Q: What is the target?

A: A MoaF-related domain-containing protein from Kribbella, possibly just one domain of it. Its site combines several strands with neighboring loops, offering aromatic, polar and acidic side chains.

Q: Here is the target sequence: MKLIGHRVRVSYDSGAEYQVEYLSADKLRWSAVAGPTTGNSGIEEPTILELRDGVYWLNWLEADGTSISQVLDLNDLSLSEFSTYTTDTGDREKSFQQPAVVVLEQ

And here is the starting nanobody: QVQLVESGGGLVQPGGSLRLSCAASGFTVEDYTMAWFRQAPGKEREGVSWLNGNTGLTTYVDSVKDRFTISRHNANNTVYLQMNMLKPEDTAIYYCAAGKSTGPFFPEGRFKYWGQGTQVTVSS

A model of the two together, with the target as the first chain:
Amino acid sequence: MKLIGHRVRVSYDSGAEYQVEYLSADKLRWSAVAGPTTGNSGIEEPTILELRDGVYWLNWLEADGTSISQVLDLNDLSLSEFSTYTTDTGDREKSFQQPAVVVLEQ
Amino acid sequence: QVQLVESGGGLVQPGGSLRLSCAASGFTVEDYTMAWFRQAPGKEREGVSWLNGNTGLTTYVDSVKDRFTISRHNANNTVYLQMNMLKPEDTAIYYCAAGKSTGPFFPEGRFKYWGQGTQVTVSS
């Protein structure tokens, strides 16, 4: 799949920004470069399905119980994300966002 | 018992400066991501600045970048927001908040501890 080896910058309306590298069919690396988690980085283990040429559906769980579901279209650089997370009071919340995506040069 | 107490708000002219303080007790500020949020009248509360407890790195929303500086002083367990070149649109109640996250996602609902807020008014 041509997603592997891509590096992108993802920018959310909140001001959060990440650099993401798709390392393999089941591994991505992220770095927070703006927003509340600036300076954090990590590895996630997505399940990735190619829906059609250049369009990917990625799903993963983060260590803190956040779930992420994304549709990334490399043809038009669109990203739609549905997420769920636990608040500090134990409630489950959801979020839907369409952050901006830029492909980064090597 | 955890407490965050903000101080240093007040009335200031456009172009002026204020320094907000957030004294923390019941936890070590160095171990947390510390943040300043603000809420203007009739607006939703918004994040302004963050200091990542894991890395010590700071970040800011674009509207305050180069005017505001978040810092911490570990010996007195206090976080500061230096606000320079203040504008009328900076008028708001400013809140100090603390939370932990090692992942990428850190929404407002995950900030566990909140202060009561301090009013900043920028008016000629």

How do they meet?

A: All structures and outcomes here come from computation, not experiment. Numbering is sequential along each chain, without an antibody scheme. The nanobody's CDR2 lies along the target from Gly35 to Asn40, while CDR3 reaches target Tyr18, Trp30, Glu62, Asp64, Tyr85 and Asp88. Swapped residues are always the nanobody's, and their partners the target's. Each variant is compared with the working design, initially this starting sequence.

Q: Phe105 in CDR3 rests against target Thr66 and Tyr85. Does F105L damage the interface?

A: No, predicted binding holds, and the working design stays. Leucine only brushes Tyr18, Thr37, Thr66 and Ile68, and binder Asn52 loses its hydrogen bond to target Asn40. The aromatic ring seems dispensable.

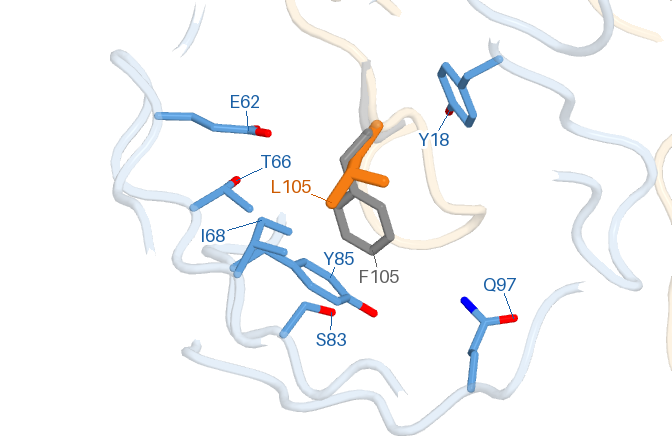
F105L near target Tyr18, Thr66, Ile68 and Tyr85, with the old side chain gray, the new one orange and target residues blue. Dashes in these pictures mark polar contacts in a single prediction; the description keeps to bonds found in a majority of the models.

Q: Thr59 contacts target Gly35 and Thr38, Pro104 sits against Tyr18, Trp30 and Glu62, and Pro107 against Tyr85. Do T59I, P104Q and P107N leave binding intact?

A: No, predicted binding is severely impaired, and no reliable pose emerges. Removing two prolines may loosen CDR3, while isoleucine lacks the hydroxyl of Thr59.

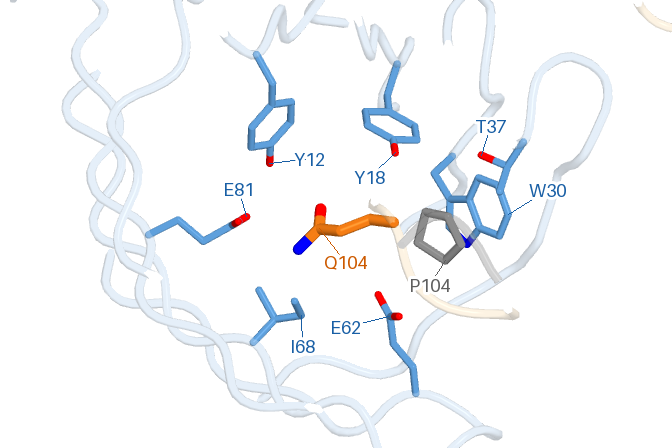
P104Q, laid onto the earlier design's pose, near target Tyr18, Trp30 and Glu62.

Q: Asn54 grazes target Asn40, and Phe105 meets Thr66 and Tyr85. Arg110 forms a salt bridge with Asp64 and hydrogen-bonds to Thr66 and the Asp64 and Thr86 backbones. Would N54S, F105I and R110K leave binding unaffected?

A: No, it is expected to drop, with the pose uncertain. Lysine keeps the charge but probably cannot reproduce arginine's spread of hydrogen bonds, though the other swaps may contribute.

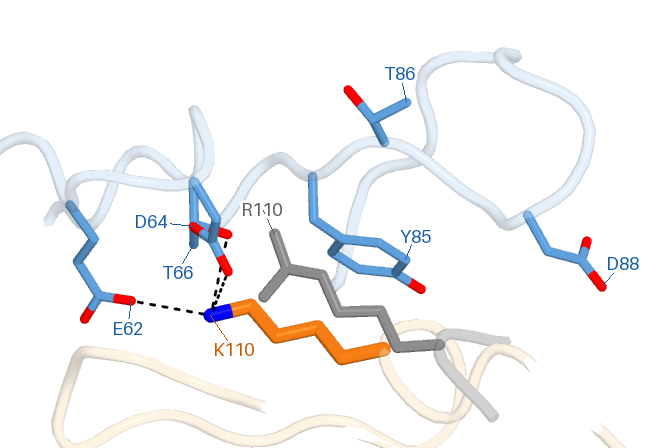
R110K near target Asp64, Thr66 and Thr86.

Q: Lys112 in CDR3 lies against target Asp88. What is predicted for K112L?

A: Decline. The new contacts are unclear, but leucine removes a positive charge beside an acidic residue, a plausible cost even without a salt bridge.

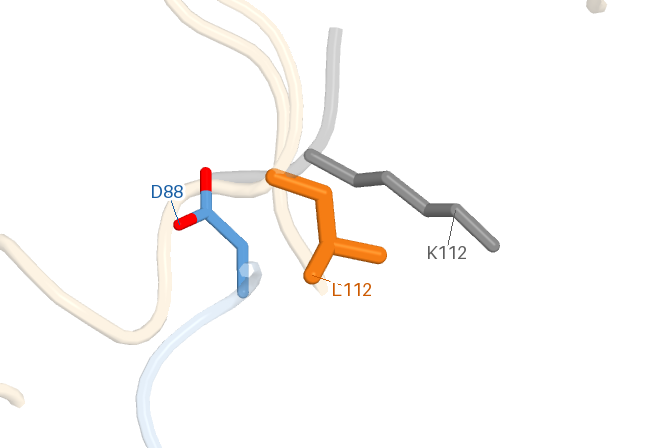
K112L beside target Asp88.

Q: Ser101, Thr102 and Gly103 all skim target Asn40, with Asp64, Trp30 and Thr37 also close. Do S101V, T102E and G103V harm the interface?

A: Yes, predicted binding suffers badly, and no placement is convincing. Branched valines may crowd this stretch of CDR3, and glutamate adds negative charge to a loop facing target acids.

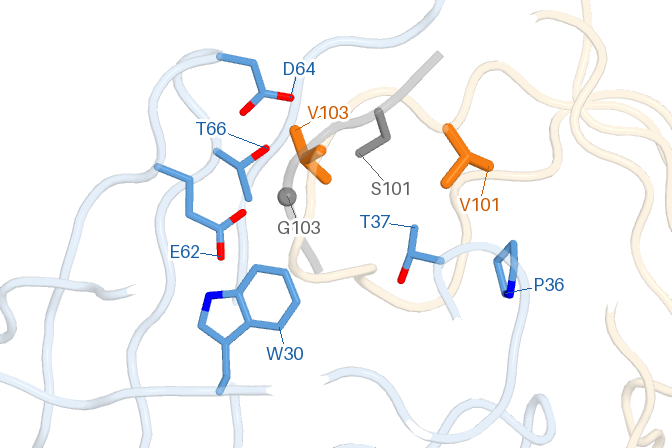
G103V and S101V near target Trp30, Thr37 and Asp64.

Q: Thr55 hydrogen-bonds to the target's Thr38 backbone, Phe106 covers Pro36 and Thr37, and Arg110 pairs with Asp64. Does binding survive T55W, F106S and R110Y intact?

A: No, the predicted loss is large, with no dependable pose. A small hydrogen-bonding residue, a packing ring and a salt bridge go together, so the blame cannot be divided.

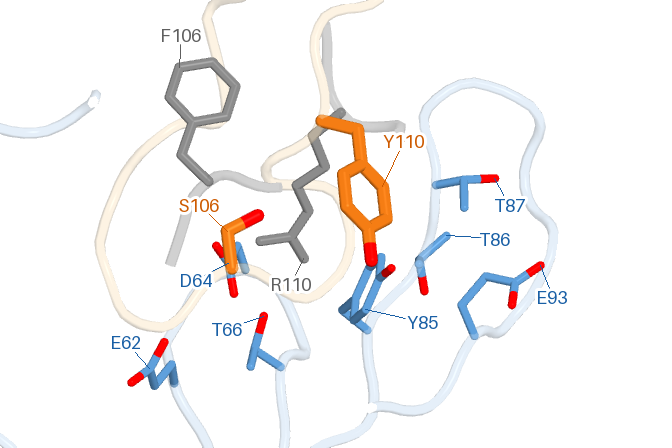
R110Y and F106S, laid onto the earlier design's pose, near target Asp64, Thr66 and Tyr85.

Q: Back at the residues skimming target Asn40, would S101T, T102S and G103I leave binding as it is?

A: No, modelled binding drops and the pose is unsettled. The first two swaps are conservative, making isoleucine the natural suspect, since glycine may supply needed room or backbone freedom.

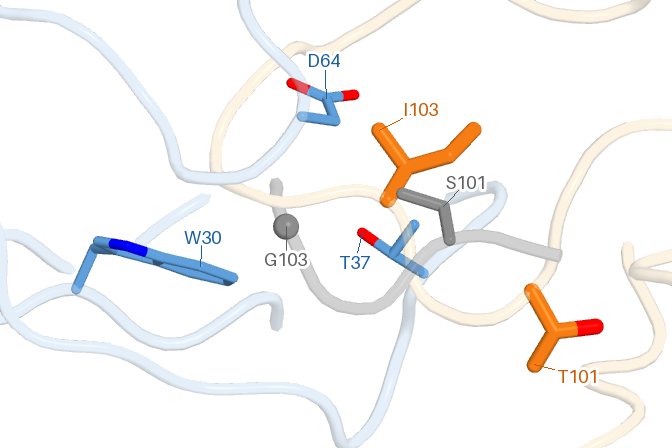
G103I and S101T near target Trp30, Thr37 and Asp64.

Q: Asn52 hydrogen-bonds to target Asn40 and the Thr37 and Thr38 backbones. Gly103 lies near Trp30, and Gly109 bonds backbone to backbone with Asp88. What is the short verdict on N52T, G103Y and G109T?

A: Steep predicted decline. No trustworthy pose results. Threonine may not reach asparagine's partners, and replacing both glycines could distort CDR3.

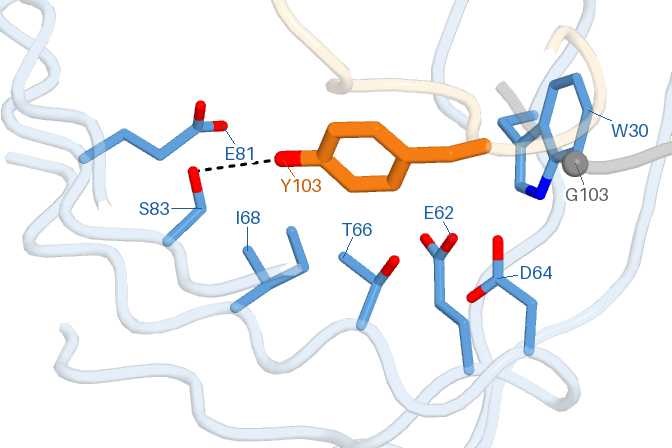
G103Y near target Trp30, Glu62 and Asp64.

Q: Asn52 bonds to target Asn40, Gly103 grazes it, and Phe105 leans on Tyr85. Do N52K, G103P and F105Y damage the interface?

A: Yes, predicted binding suffers, leaving the contacts uncertain. Lysine lacks asparagine's compact amide and proline restricts the backbone, but either is only a possible cause.

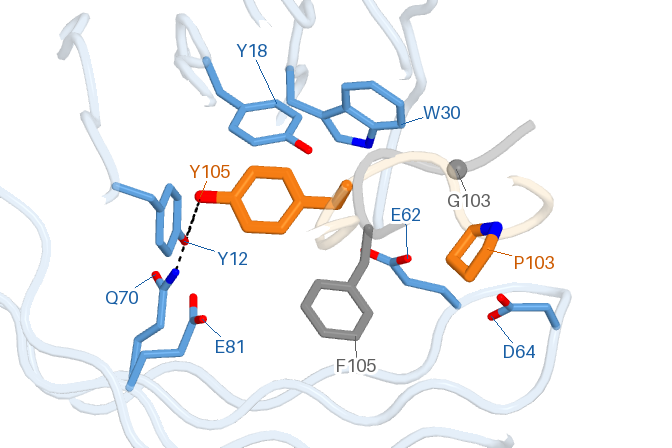
F105Y and G103P near target Tyr18, Trp30 and Glu62.

Q: Thr102 lightly touches target Trp30 and Asn40. Does T102V alone leave binding intact?

A: No, it impairs predicted binding, and the pose becomes doubtful. Valine is nearly threonine's shape, so the hydroxyl probably matters, although those faint contacts do not show how.

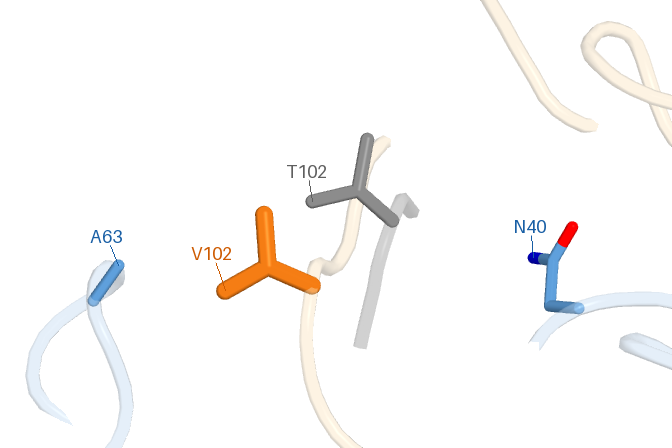
T102V near target Asn40 and Ala63.

Q: Thr33 in CDR1 grazes target Pro36, Thr58 has no steady partner, and Pro104 meets Tyr18, Trp30 and Glu62. Is binding unaffected by T33A, T58N and P104D?

A: No, it is predicted to fall, with no clear placement. Aspartate could be repelled by Glu62, though it is not tested alone.

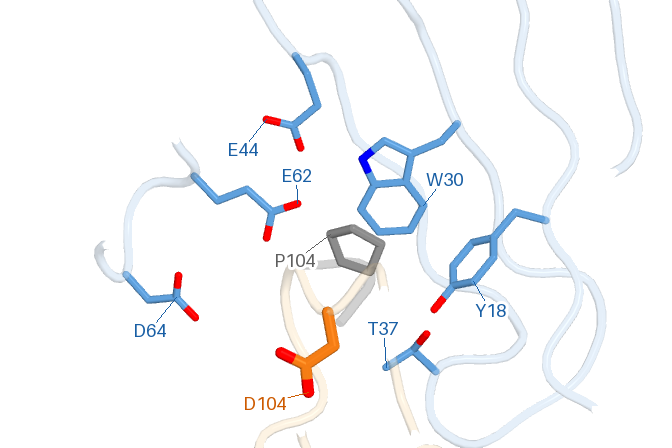
P104D near target Tyr18, Trp30 and Glu62.

Q: Trp50 covers target Gly35 and Pro36, Pro107 rests on Tyr85, and Gly109 bonds to Asp88. Briefly, what follows from W50M, P107N and G109L?

A: A large computed decline. The pose is unresolved. Methionine lacks tryptophan's flat surface, and losing a proline and a glycine may reshape CDR3.

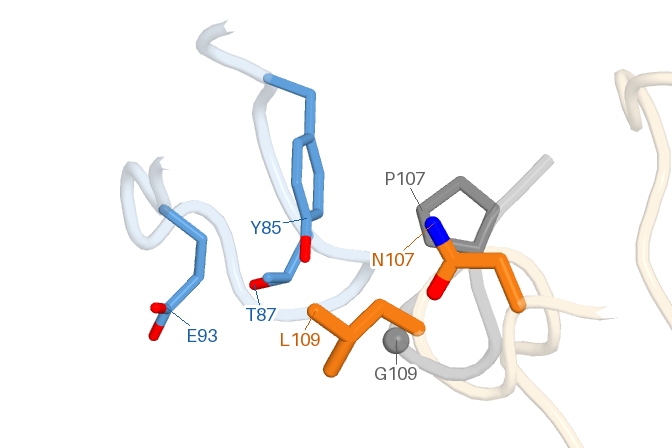
G109L and P107N, laid onto the earlier design's pose, near target Tyr85, Thr87 and Glu93.

Q: Does P107I by itself, replacing the proline against target Tyr85, hurt the interface?

A: Yes, predicted binding suffers greatly, and no credible pose remains. Isoleucine is hydrophobic too, so proline's ring shape or backbone constraint is probably what counts. That could also explain both P107N variants.

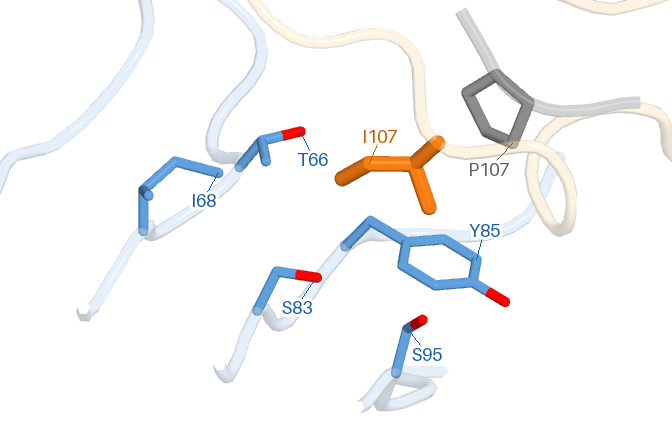
P107I near target Thr66, Ile68 and Tyr85.

Q: Asn52 bonds to target Thr37, Thr38 and Asn40, Leu57 sits against Thr38, and Arg110 pairs with Asp64. Do N52L, L57P and R110L preserve binding?

A: No, modelled binding is far weaker and the placement unreliable. Leucine side chains cannot hydrogen-bond, and proline may bend CDR2.

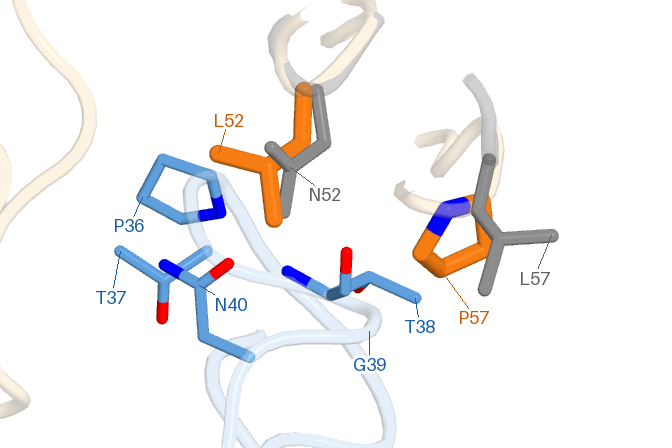
N52L and L57P, laid onto the earlier design's pose, near target Thr37, Thr38 and Asn40.

Q: Pro104 contacts target Tyr18, Trp30 and Glu62, and its backbone hydrogen-bonds to Tyr18 and Thr37. Would P104R leave binding unaffected?

A: No, predicted binding rises greatly, and this becomes the working design. Arginine keeps the backbone bonds and aromatic packing while adding a salt bridge to Glu62. Binder Asn54 and the Gly103 backbone also gain hydrogen bonds to target Asn40. Its long chain and positive tip seem to suit aromatic rings beside an acid, a combination glutamine and aspartate cannot offer.

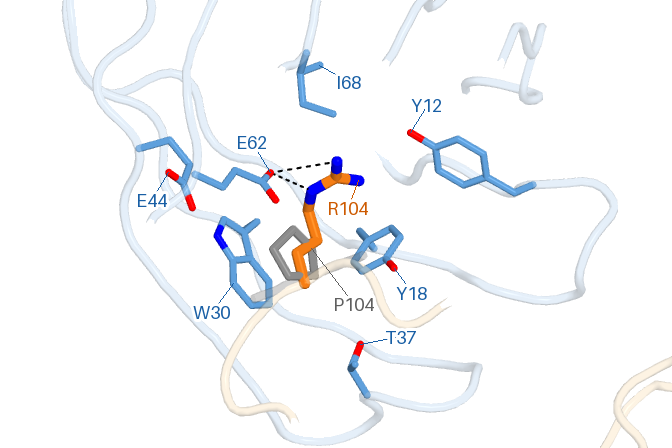
P104R near target Tyr18, Trp30, Thr37 and Glu62.

Q: Trp50 now rests on target Pro36, while Asn54 and Gly103 bond to Asn40. How would you sum up W50R, N54F and G103V?

A: Sharp predicted decline. The contacts cannot be established. Phenylalanine lacks asparagine's amide, valine may disturb the backbone facing Asn40, and arginine probably suits Pro36 poorly.

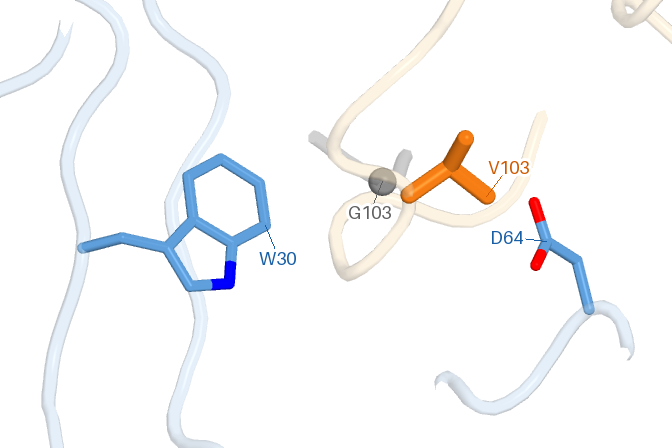
G103V near target Trp30 and Asp64.

Q: Leu57 touches target Thr38, Gly103 bonds to Asn40, and Arg110 to Asp64, Thr66 and Thr86. Do L57H, G103Q and R110S damage the interface?

A: Yes, predicted binding suffers heavily, without a secure pose. Serine is too short and uncharged to replace arginine, though changing Gly103 again may matter as much.

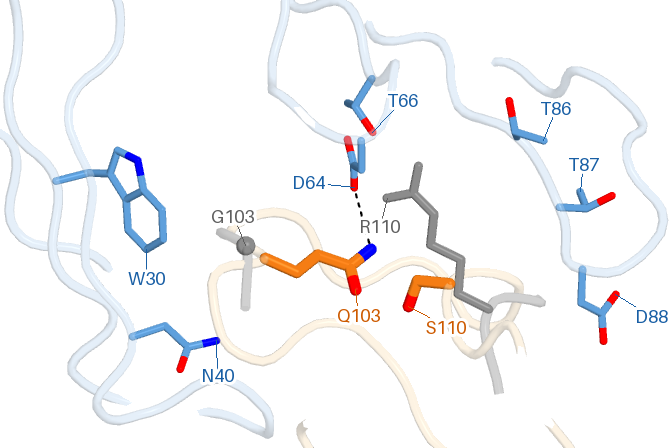
R110S and G103Q near target Asn40, Asp64 and Thr66.

Q: Thr102 still only grazes target Trp30 and Asn40. Does T102S leave binding intact?

A: Yes, essentially untouched in the prediction, so the working design stays. Serine brushes Asn40, and binder Asn54 loses its bond there. Alongside T102V, this suggests the hydroxyl matters more than the methyl group.

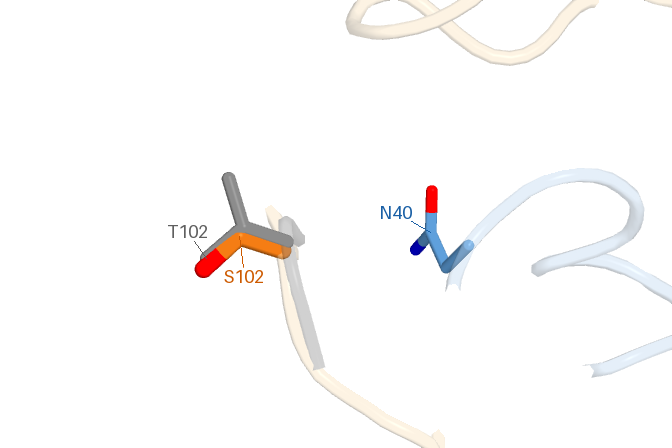
T102S beside target Asn40.

Q: Gly56 has no steady partner, Ser101 now bonds through its backbone to target Asn40, and Thr102 grazes Trp30 and Asn40. Would G56D, S101H and T102S leave binding unchanged?

A: No, predicted binding rises, and all three swaps are kept. His101 lies against target Asp64 and hydrogen-bonds to it, the Ser102 backbone bonds to Asn40, and Asp56 finds no steady partner. Binder Asn52 gains packing on Thr37, while Asn54 loses its Asn40 bond. Histidine is the likeliest contributor, since T102S alone changes little, but its effect is not separated from that of G56D.

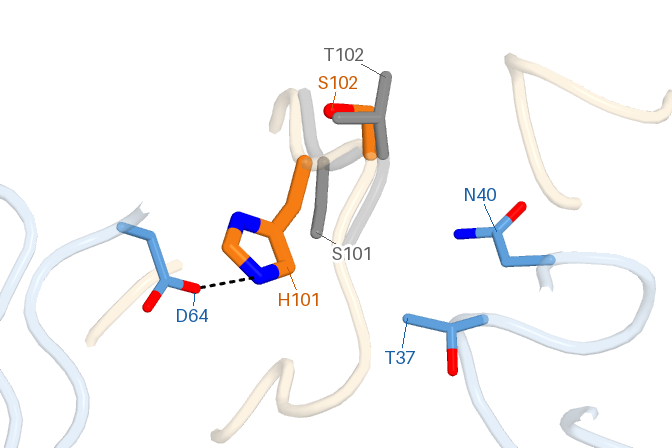
S101H and T102S near target Thr37, Asn40 and Asp64.

Q: Which design comes out best overall?

A: The one carrying G56D, S101H, T102S and P104R, with a confidently modelled interface and far better predicted binding than the start.

Its sequence is: QVQLVESGGGLVQPGGSLRLSCAASGFTVEDYTMAWFRQAPGKEREGVSWLNGNTDLTTYVDSVKDRFTISRHNANNTVYLQMNMLKPEDTAIYYCAAGKHSGRFFPEGRFKYWGQGTQVTVSS

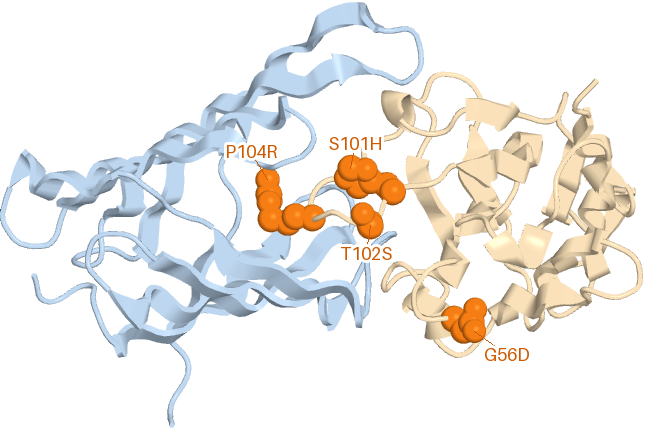
The whole final complex, with the target pale blue, the binder pale orange and side chains that differ from the start as orange spheres.

Q: What does this target want from a binder?

A: The predictions favor positive or hydrogen-bonding CDR3 side chains facing the target's acids: Arg104 reaching past Tyr18 and Trp30 to Glu62, Arg110 and probably His101 at Asp64, and Lys112 beside Asp88. They also favor Pro107 against target Tyr85 and a small hydroxyl-bearing residue at binder position 102. Position 105 accepts leucine as well as phenylalanine.

Along the target's Gly35 to Asn40 stretch, the favored design keeps Trp50, Leu57, Thr59 and Phe106 for packing, and Asn52 and Thr55 for hydrogen bonds. Gly103 and Gly109 bond through their backbones to target Asn40 and Asp88. The case for these residues, and for Arg110, is less direct, because they are only swapped in combinations.

The predictions argue against hydrophobic replacements for binder Thr102, Pro107 or Lys112 and, more tentatively, against bulk at the CDR3 glycines or negative charge facing target Glu62.